# Editing a helical minibinder against a DUF2203 protein

The target is a DUF2203 domain-containing protein from a Halobacteriovoraceae bacterium, possibly one domain of the full protein. All structures here are computed, and every verdict on binding is a prediction drawn from the modelled interface, not a measurement.

Target sequence: MSNEAEVKTLNIFKIDENRSFTESEAYNLVNMLHIVTTKAKNKINSYSGQTQFHSRNPKEAEIYQAKLNEEIQKWSEKTRRLGAIPLSLYKVKIMAKEGGFFTWEFPSSELEWRP

Starting design: SKKEILKIIKKELEEKYKFLKKMLKKLEKGEELSEDEEDKALEDTAIVFVPYSSKEVTKKLKEQFKKGRVSLKTFVKEAIKILEKELKKIEKKL

In silico complex, binder last:
């Protein structure tokens, strides 16, 4: 067994934004990102609604705006830890092993490849 | 050495396996995971699932997502299956 095979095995214990993915791996990653993003979207929608509910109470609205911003930051951080790169809220790029990158936007089940 | 590398890999996979089995028990009971537990389960599952899930399982899960039938529990179960298979392979090499 070559040293290259052993190094590749060790690398499966680490995912970050510097990693590239095959198309199959990117679809696996998108399936995971659906869960992360669905949960984030539910919280963001809830805090956005609370902000509007408290529109005549600026101090309460400000609290929920801060929570909204925090959830956006959390989604971005979780997305990066899983190996995707946020382009905007609910949209990411995923570096491709074969060159270029994939883009994905929630709630799509499809990737788009770009050179 | 190769055997020392395999022992490190085995230890890392066993830690993920034990943790994910514990999380699966909580998820099967309908218990909520803490934020830290959920984050760790997502990361451990992704490390295992993303490189090792077959195209057939990936396609099946994609279709189940369209129907709203996929959850963290679903991915934890698949990661555990992969871990059991990989741990058996490592034991044969040791």
């Amino acid at each position: 067994m070559s040293n290259e095979a052993e190094v590749k095995t060790l690398n499966i214990f680490k995912i970050d934004e510097n990693r590239s993915f095959t198309e199959s791996e990117a679809y696996n990653l998108v399936n995971m990102l659906h869960i992360v993003t669905t949960k984030a979207k539910n919280k963001i929608n809830s805090y956005s609604g609370q902000t509007q509910f408290h529109s005549r109470n600026p101090k309460e609205a400000e609290i929920y705006q801060a929570k909204l911003n925090e959830e956006i930051q959390k989604w971005s951080e979780k997305t990066r830890r899983l190996g995707a790169i946020p382009l905007s809220l609910y949209k990411v790029k995923i570096m491709a092993k074969e060159g270029g990158f994939f883009t994905w936007e929630f709630p799509s089940s499809e990737l788009e490849w770009r050179p | 050495s190769k055997k020392e590398i395999l022992k490190i890999i085995k230890k890392e996979l066993e830690e993920k396996y034990k943790f994910l089995k514990k999380m699966l028990k909580k998820l099967e009971k309908g218990e909520e995971l803490s934020e830290d537990e959920e984050d760790k389960a997502l990361e451990d599952t992704a490390i295992v699932f993303v490189p090792y899930s077959s195209k057939e399982v990936t396609k099946k899960l994609k279709e189940q997502f369209k129907k709203g039938r996929v959850s963290l529990k679903t991915f934890v179960k698949e990661a555990i299956k992969i871990l059991e298979k990989e741990l058996k392979k490592i034991e044969k090499k040791l």

The binder has 94 residues in four helices. Helix 1 rests against target Thr9 and Phe13. Helix 2 offers acidic side chains to target Lys39, Lys74, Lys78 and Arg81, then runs past target Met32 to place Val50 beside target Phe21 and Leu29. Helices 3 and 4 cover the stretch from target Ser24 to Ile35, and helix 3 also reaches the target loop around Ser109.

Each mutant is compared with the baseline, the best design so far. Edited residues always belong to the binder.

## Helix 2 and its surroundings

Glu43→Asp, in helix 2, makes a far poorer predicted binder. Glu43 forms a salt bridge with target Arg81, whereas the mutant has no reliable placement on the target. Asp keeps the charge but is one methylene shorter, so reach may matter here.

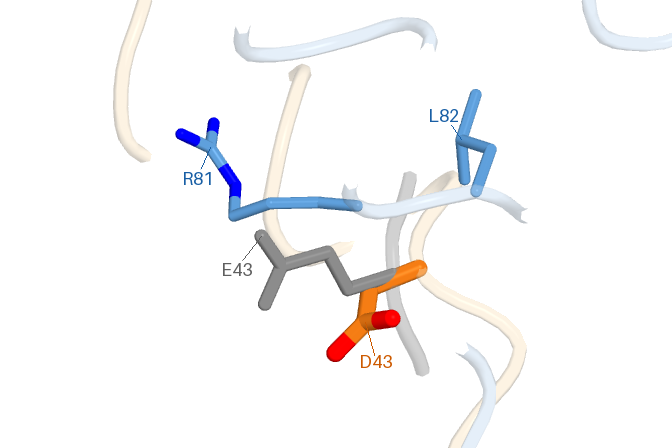
Glu43→Asp laid onto the baseline pose near target Arg81 and Leu82, with the old side chain gray, the new one orange and target residues blue. The close-ups each come from a single predicted structure, whose polar contacts are dashed; some don't hold up in repeat predictions, and the text doesn't count them.

With Glu12→Trp in helix 1 and Val50→Trp in helix 2, the modelled interaction gets much weaker. Glu12 lies against target Phe13, and Val50 nestles among target Phe21, Glu25, Asn28 and Leu29. No convincing complex emerges. An indole may be too large for the space around Val50, though either edit could be responsible.

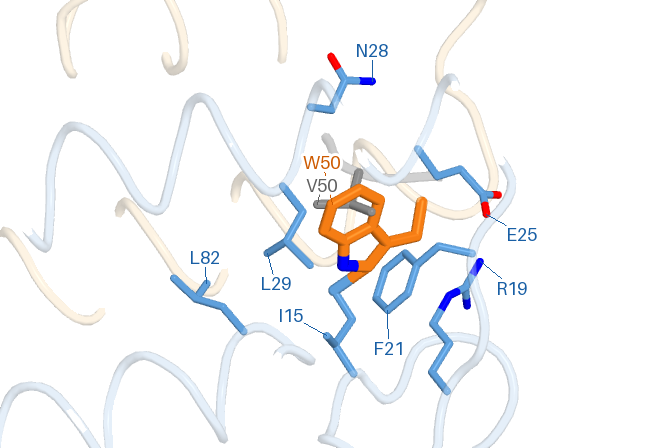
Val50→Trp among target Ile15, Phe21, Glu25, Asn28 and Leu29.

Val50→Gly alone is strongly disfavored by the calculation, which cannot settle on a binding mode. Gly removes the side chain that meets target Phe21 and Leu29. It probably leaves a cavity, and may also loosen the backbone that hydrogen-bonds to target Asn28.

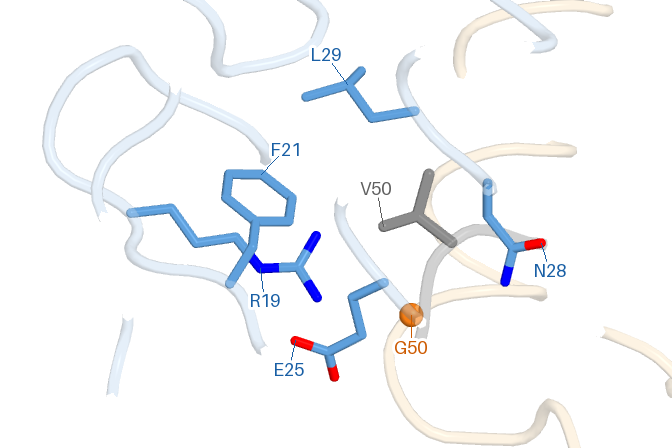
Val50→Gly beside target Phe21, Glu25, Asn28 and Leu29.

The helix 2 pair Glu43→Asp and Ala46→Ser ranks far worse. Ala46 only grazes target Ile15, Met32 and Leu82, a nonpolar setting with little to offer a hydroxyl. The mutant's position is uncertain, but Asp43 alone has the same effect, so little can be concluded about Ser46.

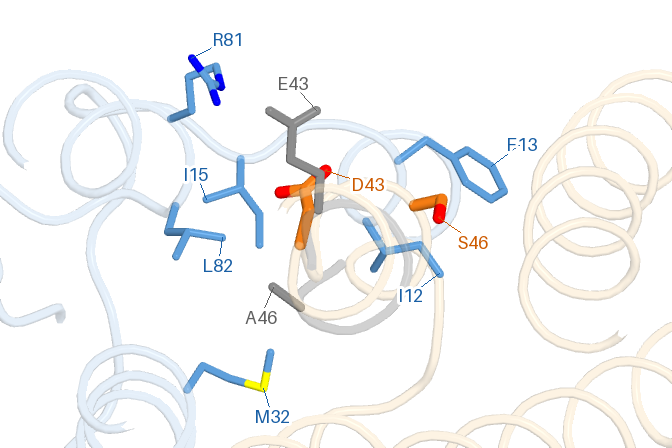
Glu43→Asp and Ala46→Ser laid onto the baseline pose near target Ile15, Met32, Arg81 and Leu82.

## The surface around target Asn31

Phe75→Leu, in helix 4, makes a far better predicted binder and becomes the baseline. Leu meets the same target residues as Phe: Asn31, Met32 and Ile35. Nearby, binder Leu42 gains target Met32 and binder Phe65 gains target Val30 and Ser109, while binder Thr58 and Lys62 give up contacts with target Tyr27 and Ser109, respectively. The smaller hydrophobe plausibly fills its site while letting the neighbors settle more closely.

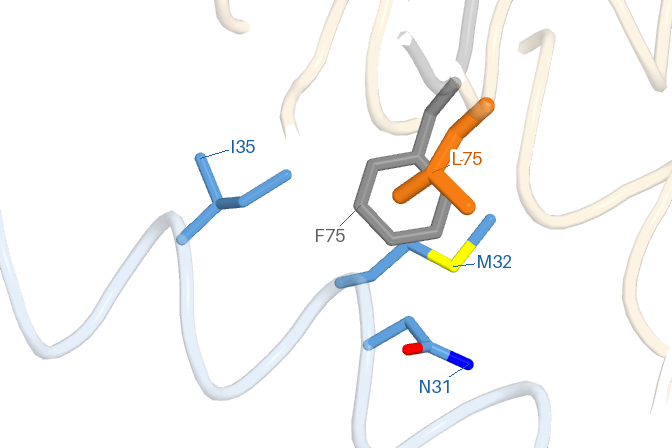
Phe75→Leu against target Asn31, Met32 and Ile35.

In helix 3, Phe65→Tyr is predicted to be highly deleterious. The Phe ring sits among target Val30, Asn31, His34, Ser108 and Ser109, and the Tyr version yields no trustworthy pose. The only addition is a hydroxyl, which may lack room or a hydrogen-bonding partner there.

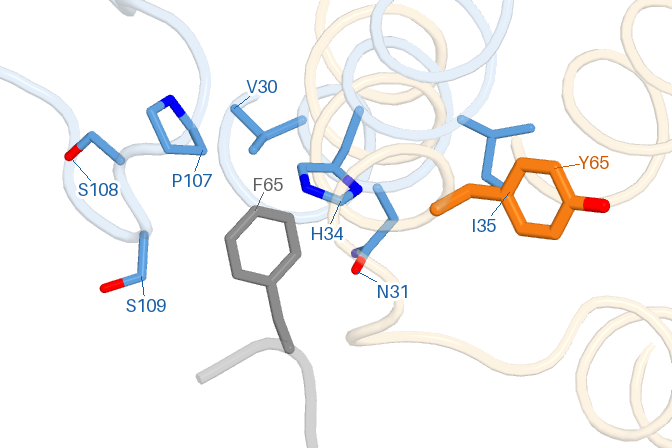
Phe65→Tyr laid onto the baseline pose near target Val30, Asn31, His34, Ser108 and Ser109.

## Helix 1 and the charged edges

Leu13→Phe with Lys16→Arg, both in helix 1, ranks much worse. Both original residues only brush target Phe13, and the mutant cannot be placed with confidence. The replacements are bulkier, but such light contacts do not explain so large a change.

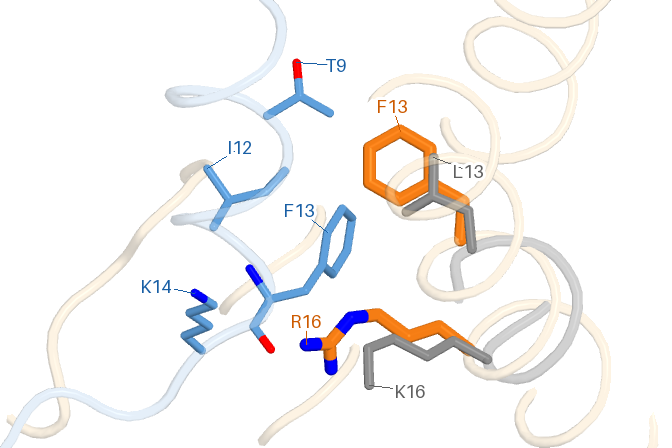
Leu13→Phe and Lys16→Arg laid onto the baseline pose near target Thr9, Ile12, Phe13 and Lys14.

Combining Asp39→Arg in helix 2 with Leu75→His in helix 4 greatly weakens the modelled interaction, and no dependable arrangement remains. Arg puts a positive charge where Asp paired with target Lys78. His brings a polar ring to the spot where Leu met target Met32 and Ile35. Either mismatch could account for the result.

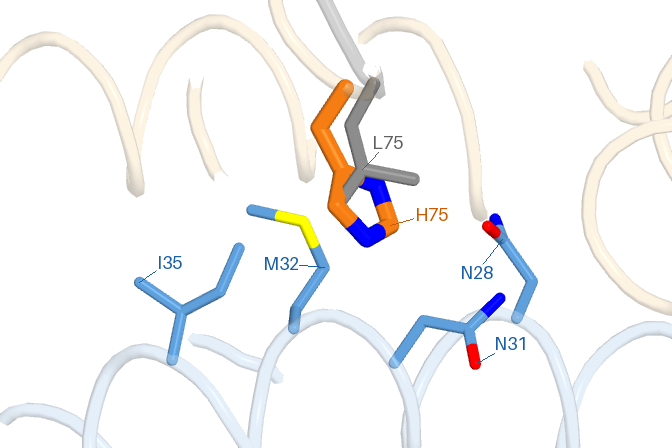
Leu75→His beside target Asn28, Asn31, Met32 and Ile35.

The calculation strongly disfavors Glu38→Leu in helix 2 together with Leu83→Lys in helix 4, leaving the docking unresolved. Leu cannot reproduce the salt bridge from Glu38 to target Lys39. Leu83 has no persistent contact with the target, though a charge there might disturb the binder's own fold. The two effects cannot be separated.

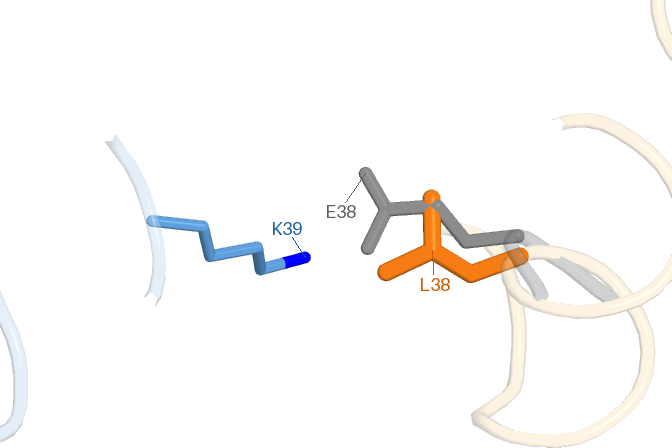
Glu38→Leu laid onto the baseline pose next to target Lys39.

Glu38→Asp in helix 2 plus Lys62→Glu in helix 3 gives a much poorer predicted binder. Asp38 retains the salt bridge to target Lys39 but no longer lies closely against it. Glu62 still touches target Tyr27, but the salt bridge to target Glu110 is gone. Binder Leu42, Phe65 and Val70 also lose contacts. Charge reversal near an acidic target residue is a reasonable suspect, although the shorter Asp may contribute.

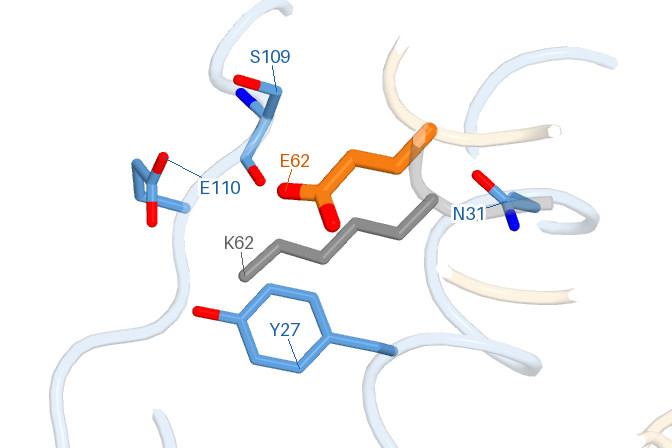
Lys62→Glu near target Tyr27, Asn31, Ser109 and Glu110.

## The binder's N terminus and helices 3 and 4

With Lys2→Asn in helix 1 and Thr58→Asn in helix 3, the design ranks worse. Position 2 loses its faint contact with target Ser2 and Glu6. Asn58 hydrogen-bonds to target Ser24 and Asn28, but lacks the snug fit of Thr against Asn28. Binder Leu42 also leaves target Met32, and binder Lys66 loses its salt bridge to target Glu110. Hydrogen bonds may not make up for lost packing, though neither edit is isolated.

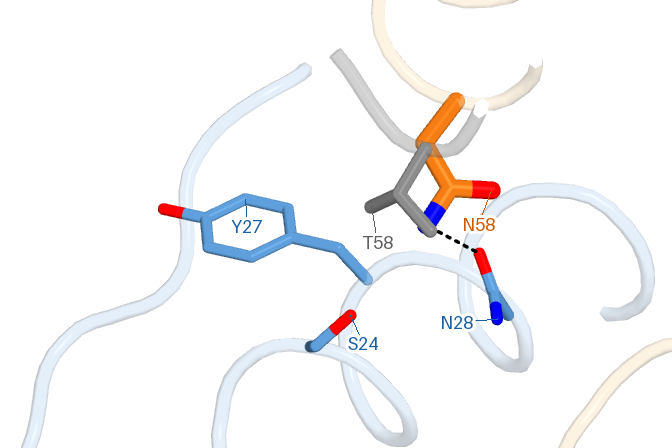
Thr58→Asn beside target Ser24, Tyr27 and Asn28.

Leu6→Phe in helix 1 with Leu61→Met in helix 3 ranks better, and both edits enter the baseline. Leu6 has no lasting target contact, whereas the larger Phe reaches target Met1. Met61, like Leu, only skims target Asn31, and binder Tyr52 picks up target Lys8. The added nonpolar contact may help, but the gain belongs to the pair.

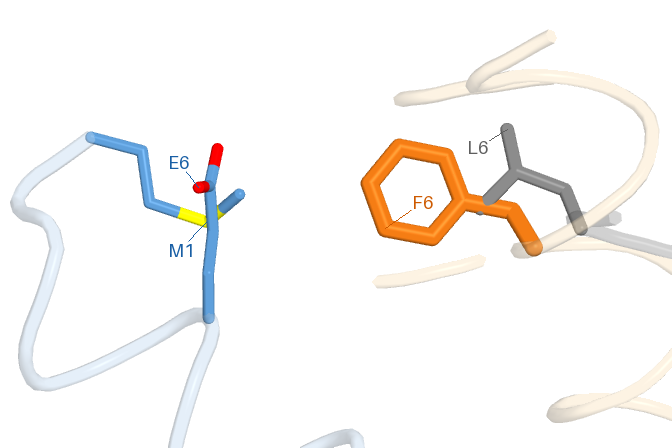
Leu6→Phe near target Met1 and Glu6.

Leu75→Gly, in helix 4, makes the modelled interaction far weaker. Leu lies against target Asn31 and Met32 in this baseline, and Gly keeps neither contact. Binder Leu42, Thr58 and Lys66 lose interactions too, despite new ones at binder Ile9 and Tyr52. Together with the Phe-to-Leu result, this suggests a site that needs filling by a medium-sized hydrophobe.

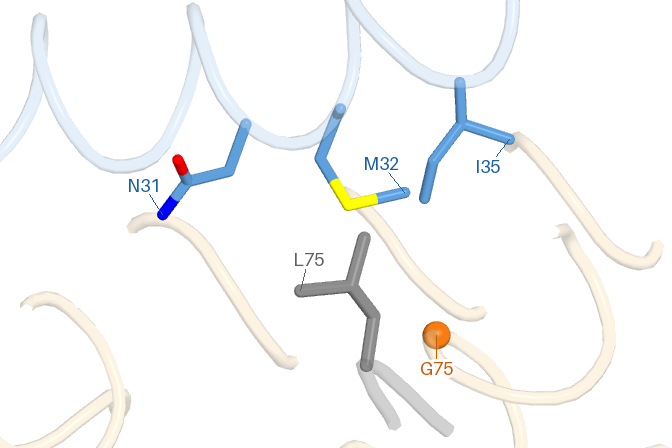
Leu75→Gly facing target Asn31, Met32 and Ile35.

## Along helix 2 and the loop before helix 4

Val50→Ala, near the end of helix 2, is predicted to be very deleterious. The Val contacts with target Phe21, Glu25, Asn28 and Leu29 give way to an ill-defined complex. Ala favors helices, so the result points to missing side-chain volume more than to the flexibility that Gly introduced.

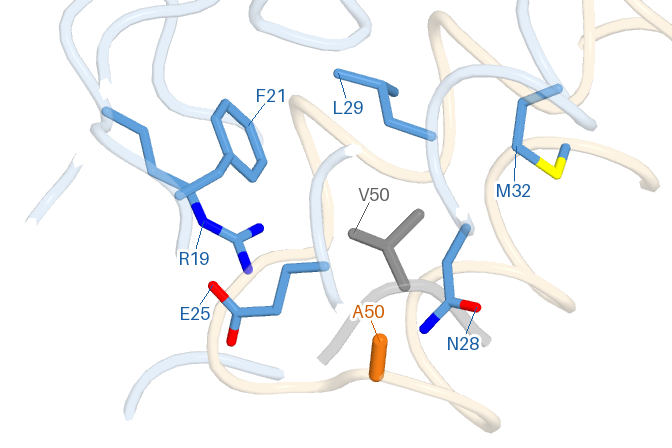
Val50→Ala laid onto the baseline pose among target Phe21, Glu25, Asn28 and Leu29.

Pairing Val50→Ala with the adjacent Pro51→Ala also ranks far worse. This time there is a pose, but Ala50 has left the Val site to touch target Ile15 and form a backbone hydrogen bond with target Arg19. Pro51 grazes target Lys8, Arg19 and Glu25, and Ala51 is similarly distant from target Ile12 and Arg19. The second edit does not compensate for the first.

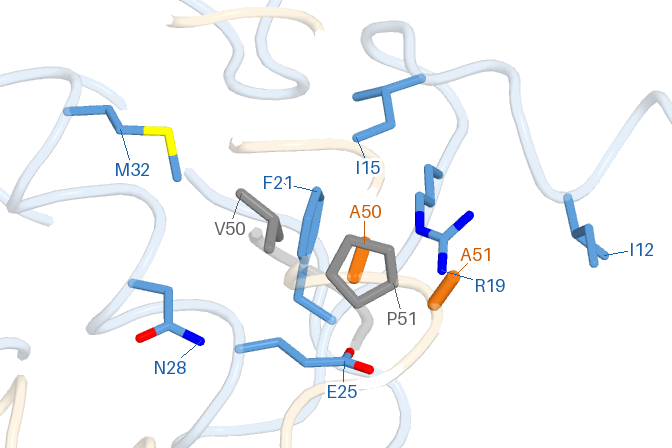
Val50→Ala and Pro51→Ala near target Ile12, Ile15, Arg19, Phe21 and Glu25.

Val70→Pro, in the loop between helices 3 and 4, produces a far poorer predicted binder. Val touches target Asn31 and Ile35, while Pro keeps only Asn31. Binder Thr58 loses its hydrogen bond to target Ser24, although binder Glu35 and Asp39 gain contacts with target Lys78. The lost hydrophobic contact and the restricted backbone of Pro are both plausible causes.

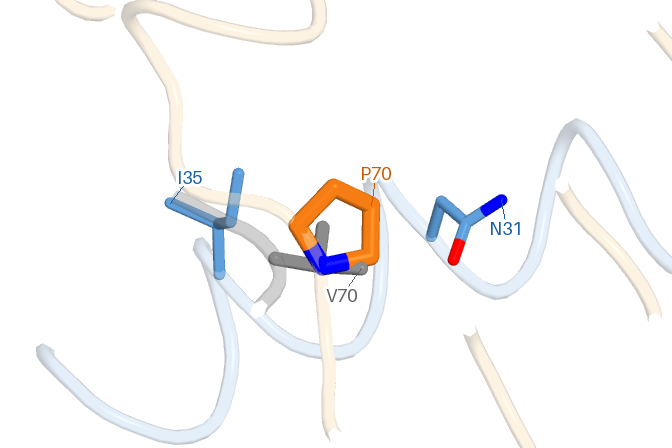
Val70→Pro beside target Asn31 and Ile35.

Pro51→Lys, at the end of helix 2, is predicted to be roughly neutral and is not carried forward. Where Pro makes only glancing contacts, Lys lies against target Ile12, but it also brings a positive charge close to target Arg19. Packing and repulsion may cancel, as may the contacts gained and lost along helices 1 and 2.

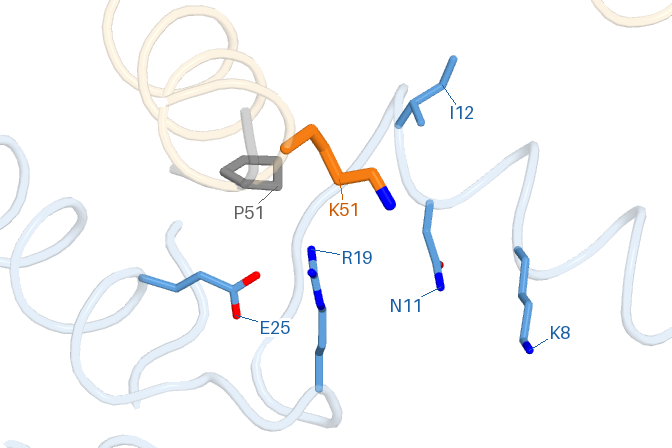
Pro51→Lys near target Lys8, Ile12, Arg19 and Glu25.

The calculation favors Pro51→Ala in helix 2 with Met61→Leu in helix 3, and this mutant becomes the baseline. Ala51 rests on target Phe13, which Pro did not reach. The restored Leu61 meets target Asn28, where Met only skimmed target Asn31. Binder Ile8 and Glu12 gain target Leu10, while binder Leu13, Leu42 and Thr45 each give up a contact. With Val50 present, a small residue at 51 may let the binder reseat, but the edits share the credit.

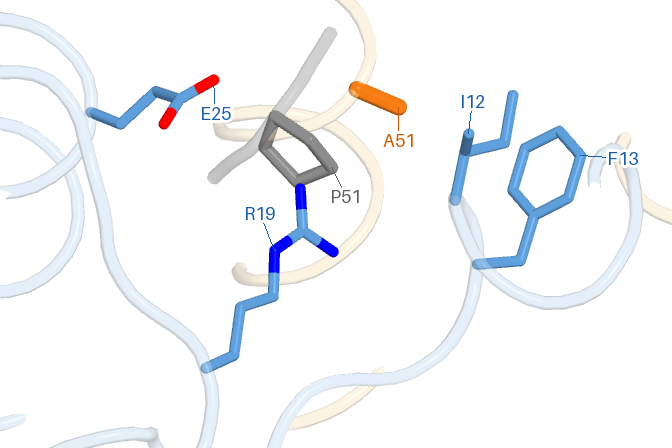
Pro51→Ala near target Ile12, Phe13, Arg19 and Glu25.

Glu38→Gln, in helix 2, is strongly disfavored. Glu lies along target Lys39 and forms a salt bridge with it, whereas Gln holds no stable target contact and the binder adopts a different pose. The two side chains are nearly the same size, so the negative charge appears to be what matters.

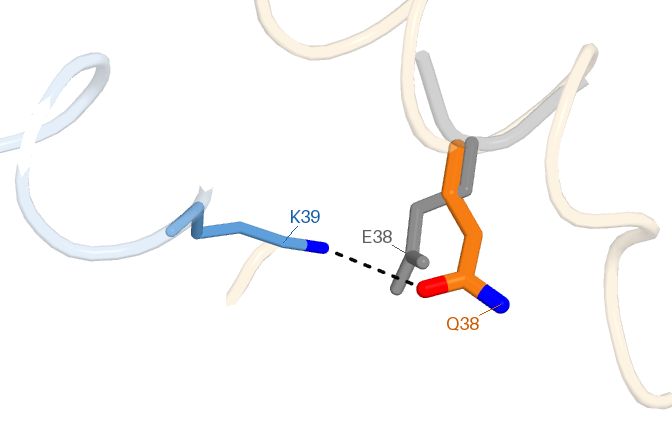
Glu38→Gln near target Lys39, with the old binder laid onto the new pose.

## The resulting complex

The best design carries Leu6→Phe, Pro51→Ala and Phe75→Leu, with position 61 back at its original Leu. It ranks far better than the start, and its interface is predicted with confidence.

Final design: SKKEIFKIIKKELEEKYKFLKKMLKKLEKGEELSEDEEDKALEDTAIVFVAYSSKEVTKKLKEQFKKGRVSLKTLVKEAIKILEKELKKIEKKL

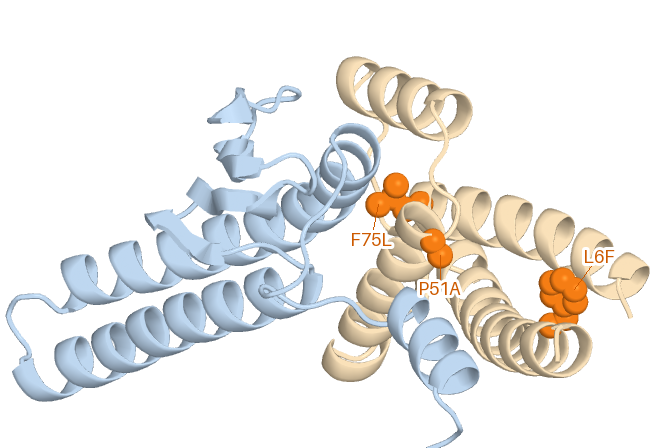
The whole final complex, with the target pale blue, the binder pale orange and the side chains that differ from the start as orange spheres.

## What this target wants from a binder

The predictions favor closely fitted hydrophobes at the center of the interface. Binder position 50 suits Val, set against target Ile15, Phe21 and Leu29, while Gly and Ala appear too small. Position 75 prefers Leu to Phe or Gly against target Asn31, Met32 and Ile35. Position 65 suits Phe over Tyr near target Val30 and His34, and loop position 70 suits Val over Pro beside target Ile35.

Along the target's basic edge, the models favor acids with enough reach: binder Glu38 by target Lys39 and Glu43 by target Arg81. Binder Glu35 and Asp39 add salt bridges to target Lys74 and Lys78. Evidence from paired edits also supports, less firmly, keeping binder Thr58 by target Asn28 and Lys62 near target Glu110.

Binder position 51 is more forgiving, tolerating Lys and taking Ala in the best design, while Phe6 arrives only as part of a favored pair. The clearest things to avoid, according to the predictions, are emptying the hydrophobic sites, adding a hydroxyl at 65, putting Pro at 70, neutralizing Glu38 and shortening Glu43.